Engineer: This site on a bacterial nucleotidyltransferase domain-containing protein puts exposed aromatic rings, a hydrophobic strand and acidic loop residues close together. How does a nanobody cover the greasy parts while satisfying the polar ones?

The target is: MLSETDQQIVNRFKGLLHEQGVPVEDLIVFGSRARGDAETDSDLDILIVVSRKDKEVVRIVDHCAWEIGFNESIIIQPVVMTHQQAYESPERVSLLMQAVREEGVHV

The starting nanobody is: QVQLAESGGGLVQPGGSLRLSCSASGGKFIPVVMGWYRQAPGKQRELVASISVARPDITNYADSVKGRFTISRDNVEKRVYLEMNNLKPEDTAVYYCNAKRRSLEYWGQGTQVTVSS

Modelled complex:
């Protein structure tokens, strides 16, 4: 479960992604902050599932992550995937997607 | 535990320049954002400039100092600098180094900058 503070940060990140036109289908927090065992200085790991992925989408997501992270004085580590990459390709069996399935918190 | 040390303050004439430096020591604190604040007599402490430690091209400046002050970071020495050019009497204040990560925030003891004829 996400802390109240992390939920607020993720909500701001989601809002900014929407403002910037990123075609977000799903936003999933994973890693220590999703498990609830994060240390104070742990990063916020987020998978962003998009309907369309190109260089511009990736660049915008990176910018938003750093802008929110700078304002909140935290590190957001985004991973961008299409629906197919996340759920229908060989990447679905990666260690990352395994963690997302086992511990992910959908926002 | 964590100690921030400022240097570079002093007395300078209007139009002059100073370079402030800040270093962090002690503890296992790795800041995400570092910056400079200032407080003039009778006024509230205000942000001057801040910088992302990991992405030093990401910066923020108070409107009153844009174009005159530059914040930068030296990855090798892990220092943060404030280059202050075209100084004005209204820049007179105690300047404080600040370091943040989530809810953790640390301050230096401050260095006096005085701009006067």
């Amino acid at each position: 479960m996400l802390s109240e503070t992390d939920q607020q940060i993720v909500n701001r990140f989601k809002g900014l992604l929407h403002e910037q036109g990123v075609p977000v289908e799903d936003l999933i927090v994973f890693g220590s902050r999703a498990r609830g065992d994060a240390e104070t200085d742990s990063d916020l790991d987020i998978l962003i599932v998009v309907s369309r992925k190109d260089k511009e989408v990736v660049r915008i997501v990176d910018h938003c992550a750093w802008e929110i992270g700078f304002n909140e004085s935290i590190i957001i580590q985004p991973v961008v995937m299409t629906h197919q990459q996340a759920y229908e390709s060989p990447e679905r069996v990666s260690l990352l997607m395994q963690a997302v399935r086992e511990e992910g918190v959908h926002v | 535990q964590v100690q921030l040390a400022e240097s570079g303050g002093g007395l300078v004439q209007p139009g002059g320049s100073l370079r402030l430096s800040c270093s962090a020591s002690g503890g296992k604190f790795i800041p995400v954002v570092m910056g400079w604040y200032r407080q003039a007599p009778g006024k509230q402490r205000e942000l001057v400039a801040s910088i992302s430690v990991a992405r030093p091209d990401i910066t923020n400046y108070a409107d009153s100092v844009k174009g005159r002050f530059t914040i930068s970071r030296d990855n090798v020495e892990k220092r943060v600098y404030l280059e202050m050019n075209n100084l004005k009497p209204e820049d007179t204040a105690v300047y404080y180094c600040n370091a943040k990560r989530r809810s953790l925030e640390y301050w230096g003891q401050g260095t006096q900058v005085t701009v006067s004829s």

Analyst: Its CDR2 lies against the target's helical Trp66 and Phe70, CDR1 against target residues 70 and 73 to 75, and CDR3 reaches the acidic loop. Numbering is sequential along each chain, without an antibody scheme. All structures and outcomes here are computed predictions, unchecked by experiment.

Engineer: Swaps are always in the nanobody, and the reference is the best design so far. Rate Arg101→Leu, in CDR3, for affinity.

Analyst: Strongly negative, by prediction. Arg101 forms a salt bridge with target Asp43 and hydrogen-bonds to the backbone of target Asp41. Leucine can do neither, which may be why the variant has no reliable placement.

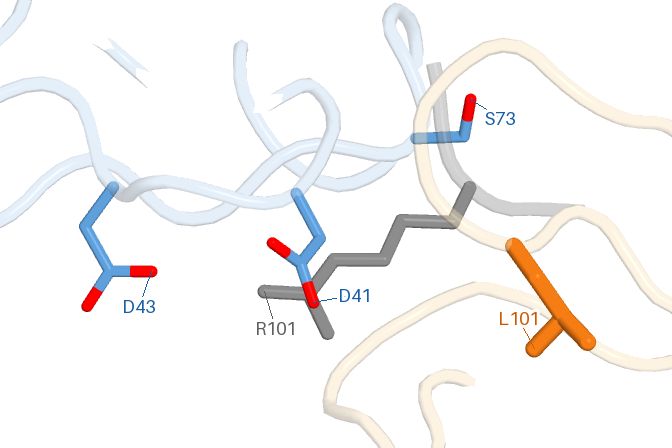
Arg101→Leu, overlaid on the earlier pose near target Asp41 and Asp43, with the old side chain gray, the new one orange and target residues blue. Only one of the repeated predictions is pictured each time, with dashes for its possible hydrogen bonds; the text counts only contacts that most of the models share.

Engineer: Does the CDR2 variant Ser50→Lys retain less affinity than the reference?

Analyst: No, it is predicted to hold more, and becomes the reference. Serine only grazes target Phe70, whereas lysine's long chain rests against it. Nanobody Lys100 also gains contact with target Ser73, while Arg102 loses one of its hydrogen bonds there.

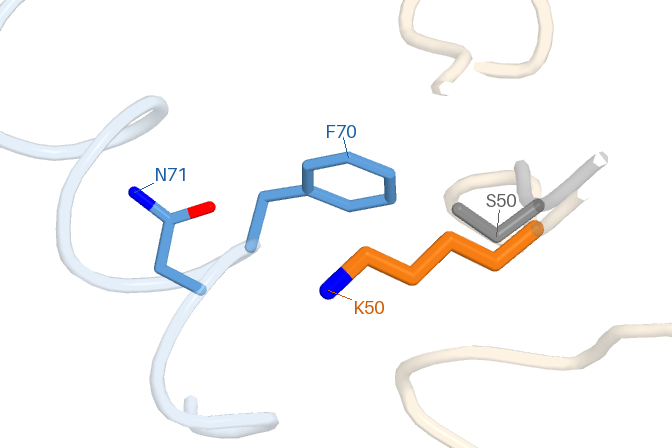
Ser50→Lys beside target Phe70 and Asn71.

Engineer: True or false: Val32→Ala, in CDR1, boosts affinity.

Analyst: False; predicted affinity stays level, so Val32 remains. Alanine still touches target Ser73, Ile74 and Ile75, suggesting that valine's extra methyl groups add little.

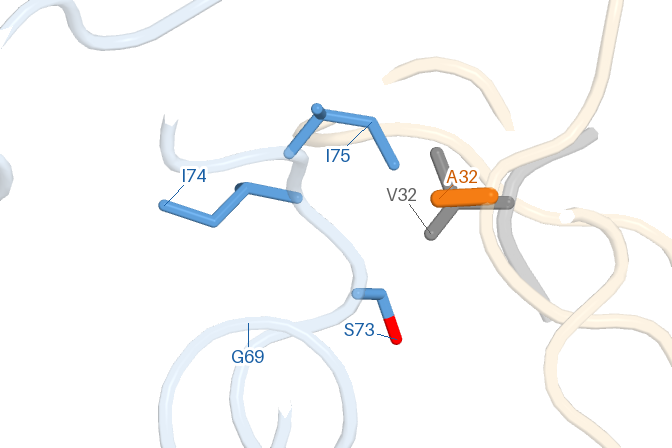
Val32→Ala against target Ser73, Ile74 and Ile75.

Engineer: Is Leu104→Ser, in CDR3, an affinity-maturing change?

Analyst: No, modelled affinity stays flat, and Leu104 is kept. Packing on target Thr40 gives way to a hydrogen bond with target Asp41, apparently an even trade.

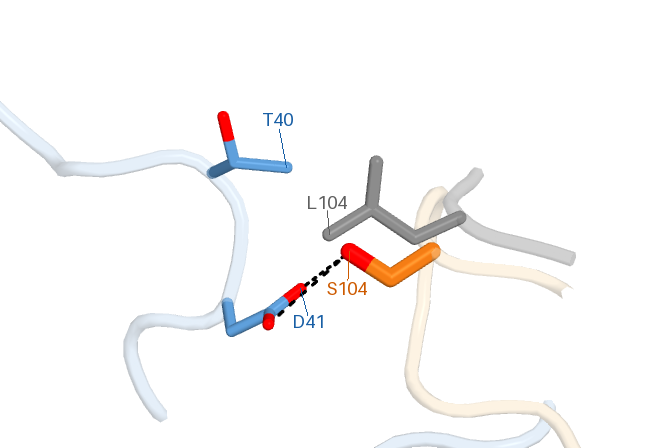
Leu104→Ser near target Thr40 and Asp41.

Engineer: Would Lys50→Ser, CDR2's Ile58→Tyr and Leu104→Val together hurt binding?

Analyst: Yes, they are predicted to hurt badly. Ser50 nearly loses target Phe70. Tyr58 leaves that ring too, keeping target Trp66 and hydrogen-bonding to target His63, while Val104 still meets target Thr40. Uncovering Phe70 is a plausible cause, though the swaps share the blame.

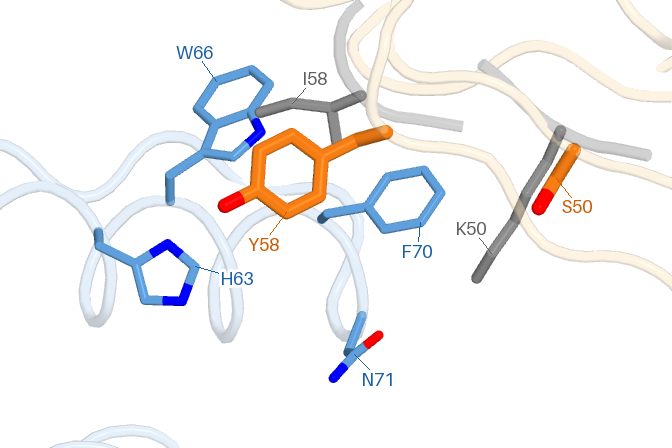
Ile58→Tyr and Lys50→Ser around target His63, Trp66 and Phe70.

Engineer: How does Lys50→Met rate?

Analyst: Negative, most likely, so Lys50 stays. Methionine also lies against target Phe70, and nanobody Arg102 regains its hydrogen bond to target Ser73, so the contacts don't explain the drop. Lysine's positive charge may matter, perhaps through attraction to the aromatic ring.

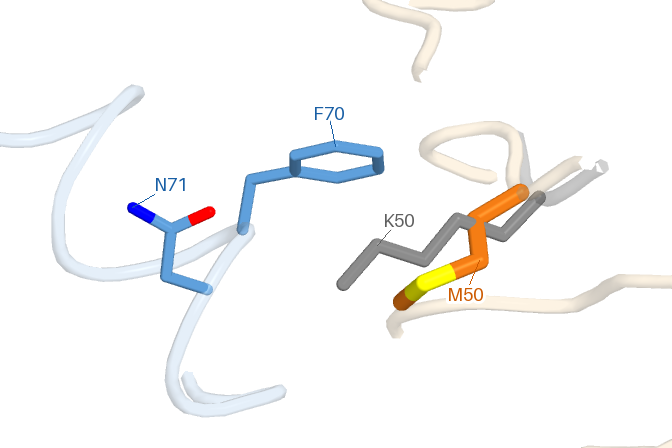
Lys50→Met beside target Phe70 and Asn71.

Engineer: Does the Leu104→Ile variant retain less affinity?

Analyst: No, it is expected to retain about the same, and the reference stands. Both isomers touch target Thr40, which seems indifferent to where the chain branches.

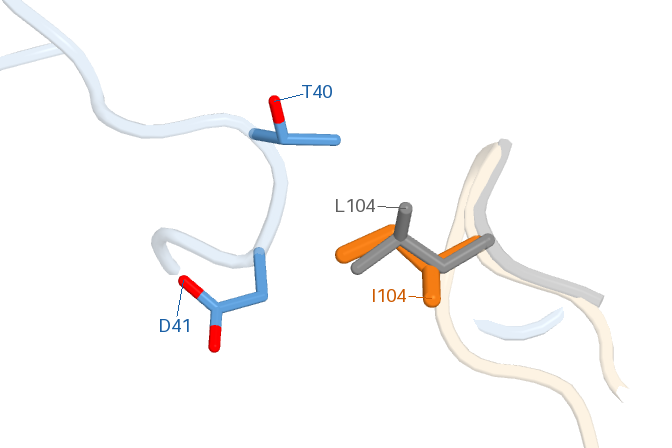
Leu104→Ile near target Thr40 and Asp41.

Engineer: True or false: Ile58→Phe with CDR3's Arg102→His raises affinity.

Analyst: False; computed affinity goes down. Phe58 keeps target Trp66 and Phe70. His102 keeps the backbone pairing with target Ser73 and hydrogen-bonds to target Arg33, removing a close pair of positive charges, but loses the salt bridge to target Asp6. That loss could be responsible, although neither swap is isolated.

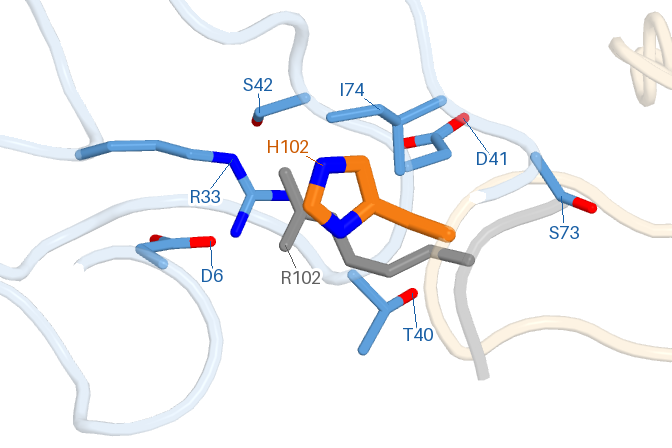
Arg102→His among target Asp6, Arg33, Ser73 and Ile74.

Engineer: Do Ile30→Thr and Val32→Ala in CDR1, plus Ala54→Glu in CDR2, mature affinity?

Analyst: Yes, the predictions say they do, and all three enter the reference. Position 30 has no lasting target contact either way, and Ala32 keeps valine's partners. Glu54 retains target Trp66 and extends to target Ile75. That reach may help, but an indirect effect of the CDR1 swaps is also possible.

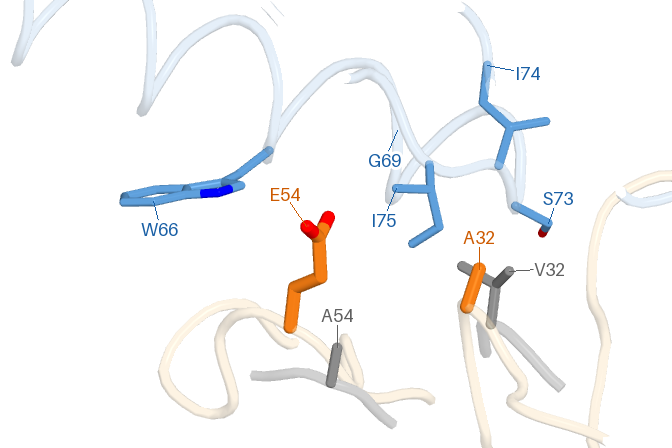
Val32→Ala and Ala54→Glu near target Trp66, Ser73, Ile74 and Ile75.

Engineer: Would Lys50→Val hurt how the nanobody sticks?

Analyst: Yes, a large loss is predicted. Valine still touches target Phe70, so contact alone is evidently insufficient. With serine and methionine also trailing lysine, I infer that this position favors length combined with positive charge.

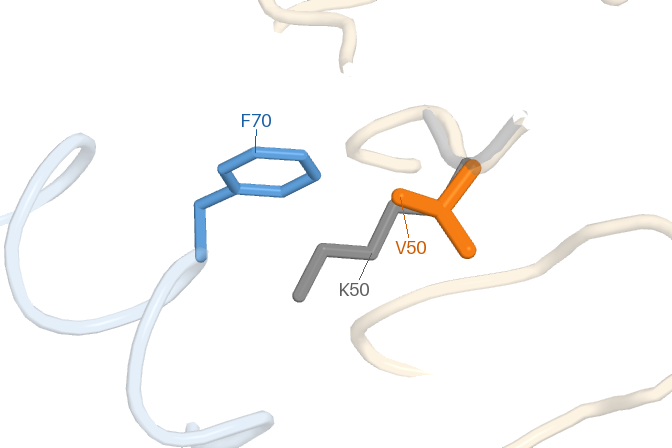
Lys50→Val against target Phe70.

Engineer: Rate CDR2's Arg55→Asn combined with Leu104→Ser.

Analyst: Positive, most likely, and both join the reference. Asn55 lies against target Trp66, as arginine does, while Ser104 largely withdraws from target Thr40 and Asp41. These contacts offer no clear reason for the gain.

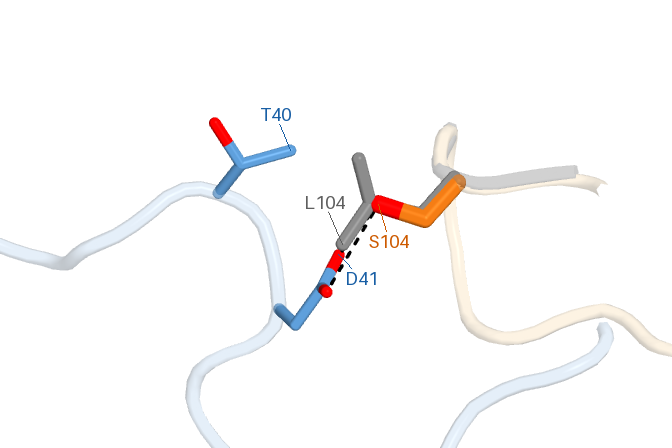
Leu104→Ser beside target Thr40 and Asp41.

Engineer: Does the reversal, Ser104→Leu, leave less affinity?

Analyst: No, predicted affinity is about the same, so Ser104 stays. Leucine restores packing on target Thr40 and Asp41 without evident benefit. That points to Asn55 as the source of the preceding gain.

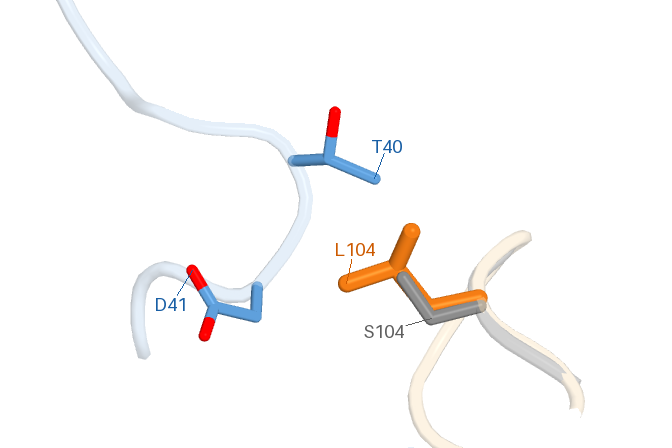
Ser104→Leu beside target Thr40 and Asp41.

Engineer: True or false: CDR1's Val33→Gln with Ile58→Lys boosts affinity.

Analyst: False; expected affinity falls sharply. In the reference, Val33 touches target Phe70 and Ser73, and Ile58 spans target His63, Trp66, Glu67 and Phe70. The variant has no dependable pose. Making two hydrophobic contacts polar may disrupt the aromatic patch, though either swap could dominate.

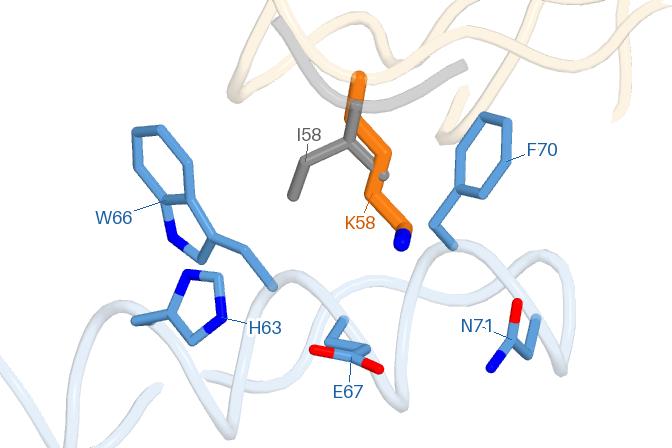
Ile58→Lys near target His63, Trp66, Glu67 and Phe70.

Engineer: Would Asn55→Asp with Arg102→Asp count as affinity-maturing?

Analyst: No, the pair is predicted to erode affinity severely, and its placement is uncertain. Asn55 normally touches target Trp66, and Arg102 pairs with target Asp6. Aspartate at 102 cannot make that bridge and brings negative charge toward an acidic region. Repulsion is plausible, but Asp55 may contribute too.

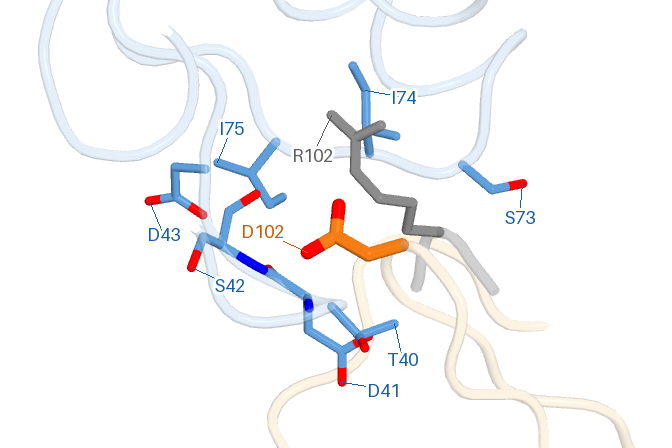
Arg102→Asp, overlaid on the earlier pose near target Asp41, Asp43, Ser73 and Ile74.

Engineer: Would Ser52→Arg and Asn55→Leu, both in CDR2, hurt binding?

Analyst: Yes, they are predicted to hurt. Arg52 adds target Trp66 to serine's contact with target Phe70, but Leu55 has no stable partner. Nanobody Pro56 picks up Trp66, while Glu54 loses both its contacts and Ile58 loses target Glu67. The loop seems to settle less favorably.

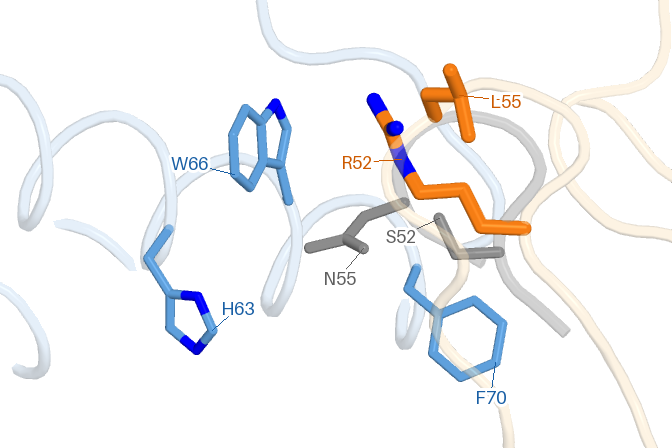
Ser52→Arg and Asn55→Leu around target His63, Trp66 and Phe70.

Engineer: Rate Ser52→Met, Ile58→Tyr and CDR3's Lys100→Arg together.

Analyst: Null, most likely, leaving the reference unchanged. Met52 adds target Trp66 and Gly69, and Tyr58 keeps isoleucine's partners while hydrogen-bonding to target His63. However, Arg100 only brushes target Ser73, and nanobody Glu54 and Arg101 both lose target Ile75. Gains and losses may cancel.

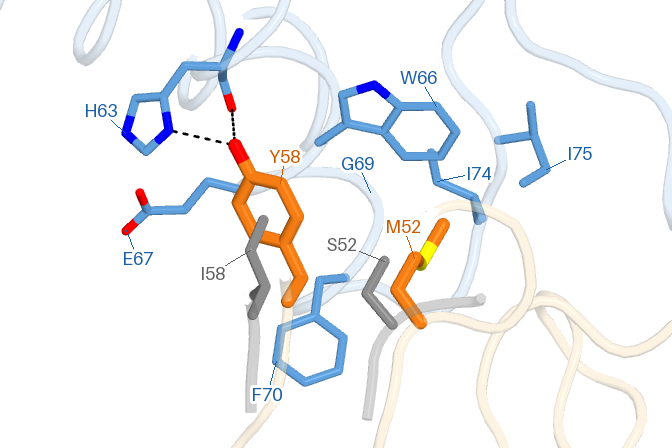
Ile58→Tyr and Ser52→Met along target His63, Trp66, Gly69 and Phe70.

Engineer: Which design is best overall?

Analyst: The one carrying Ile30→Thr, Val32→Ala, Ser50→Lys, Ala54→Glu, Arg55→Asn and Leu104→Ser. It is predicted to bind far better than the start, with moderate confidence in its interface.

Its sequence is: QVQLAESGGGLVQPGGSLRLSCSASGGKFTPAVMGWYRQAPGKQRELVAKISVENPDITNYADSVKGRFTISRDNVEKRVYLEMNNLKPEDTAVYYCNAKRRSSEYWGQGTQVTVSS

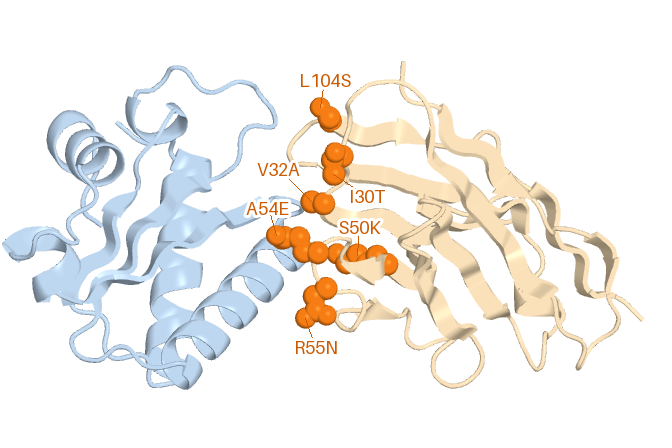
The final complex, with the target pale blue, the nanobody pale orange and side chains that differ from the start as orange spheres.

Engineer: So what does this target want from a binder?

Analyst: The predictions favor covering its aromatic helix and meeting its aspartates with positive charge. Around target Phe70 and Trp66, that means lysine at nanobody position 50, asparagine at 55 and, on evidence from combined swaps, glutamate at 54 and hydrophobic side chains at 33 and 58. In CDR3, they favor Arg101 for target Asp43 and Asp41, and probably Arg102 for target Asp6.

Position 32 accepts alanine or valine, and 104 accepts leucine, isoleucine or serine. The predictions argue against giving up either CDR3 arginine, putting serine, methionine or valine at 50, or making 33 and 58 polar together. Extra bulk in CDR2 shows no predicted benefit where existing contacts are lost alongside it.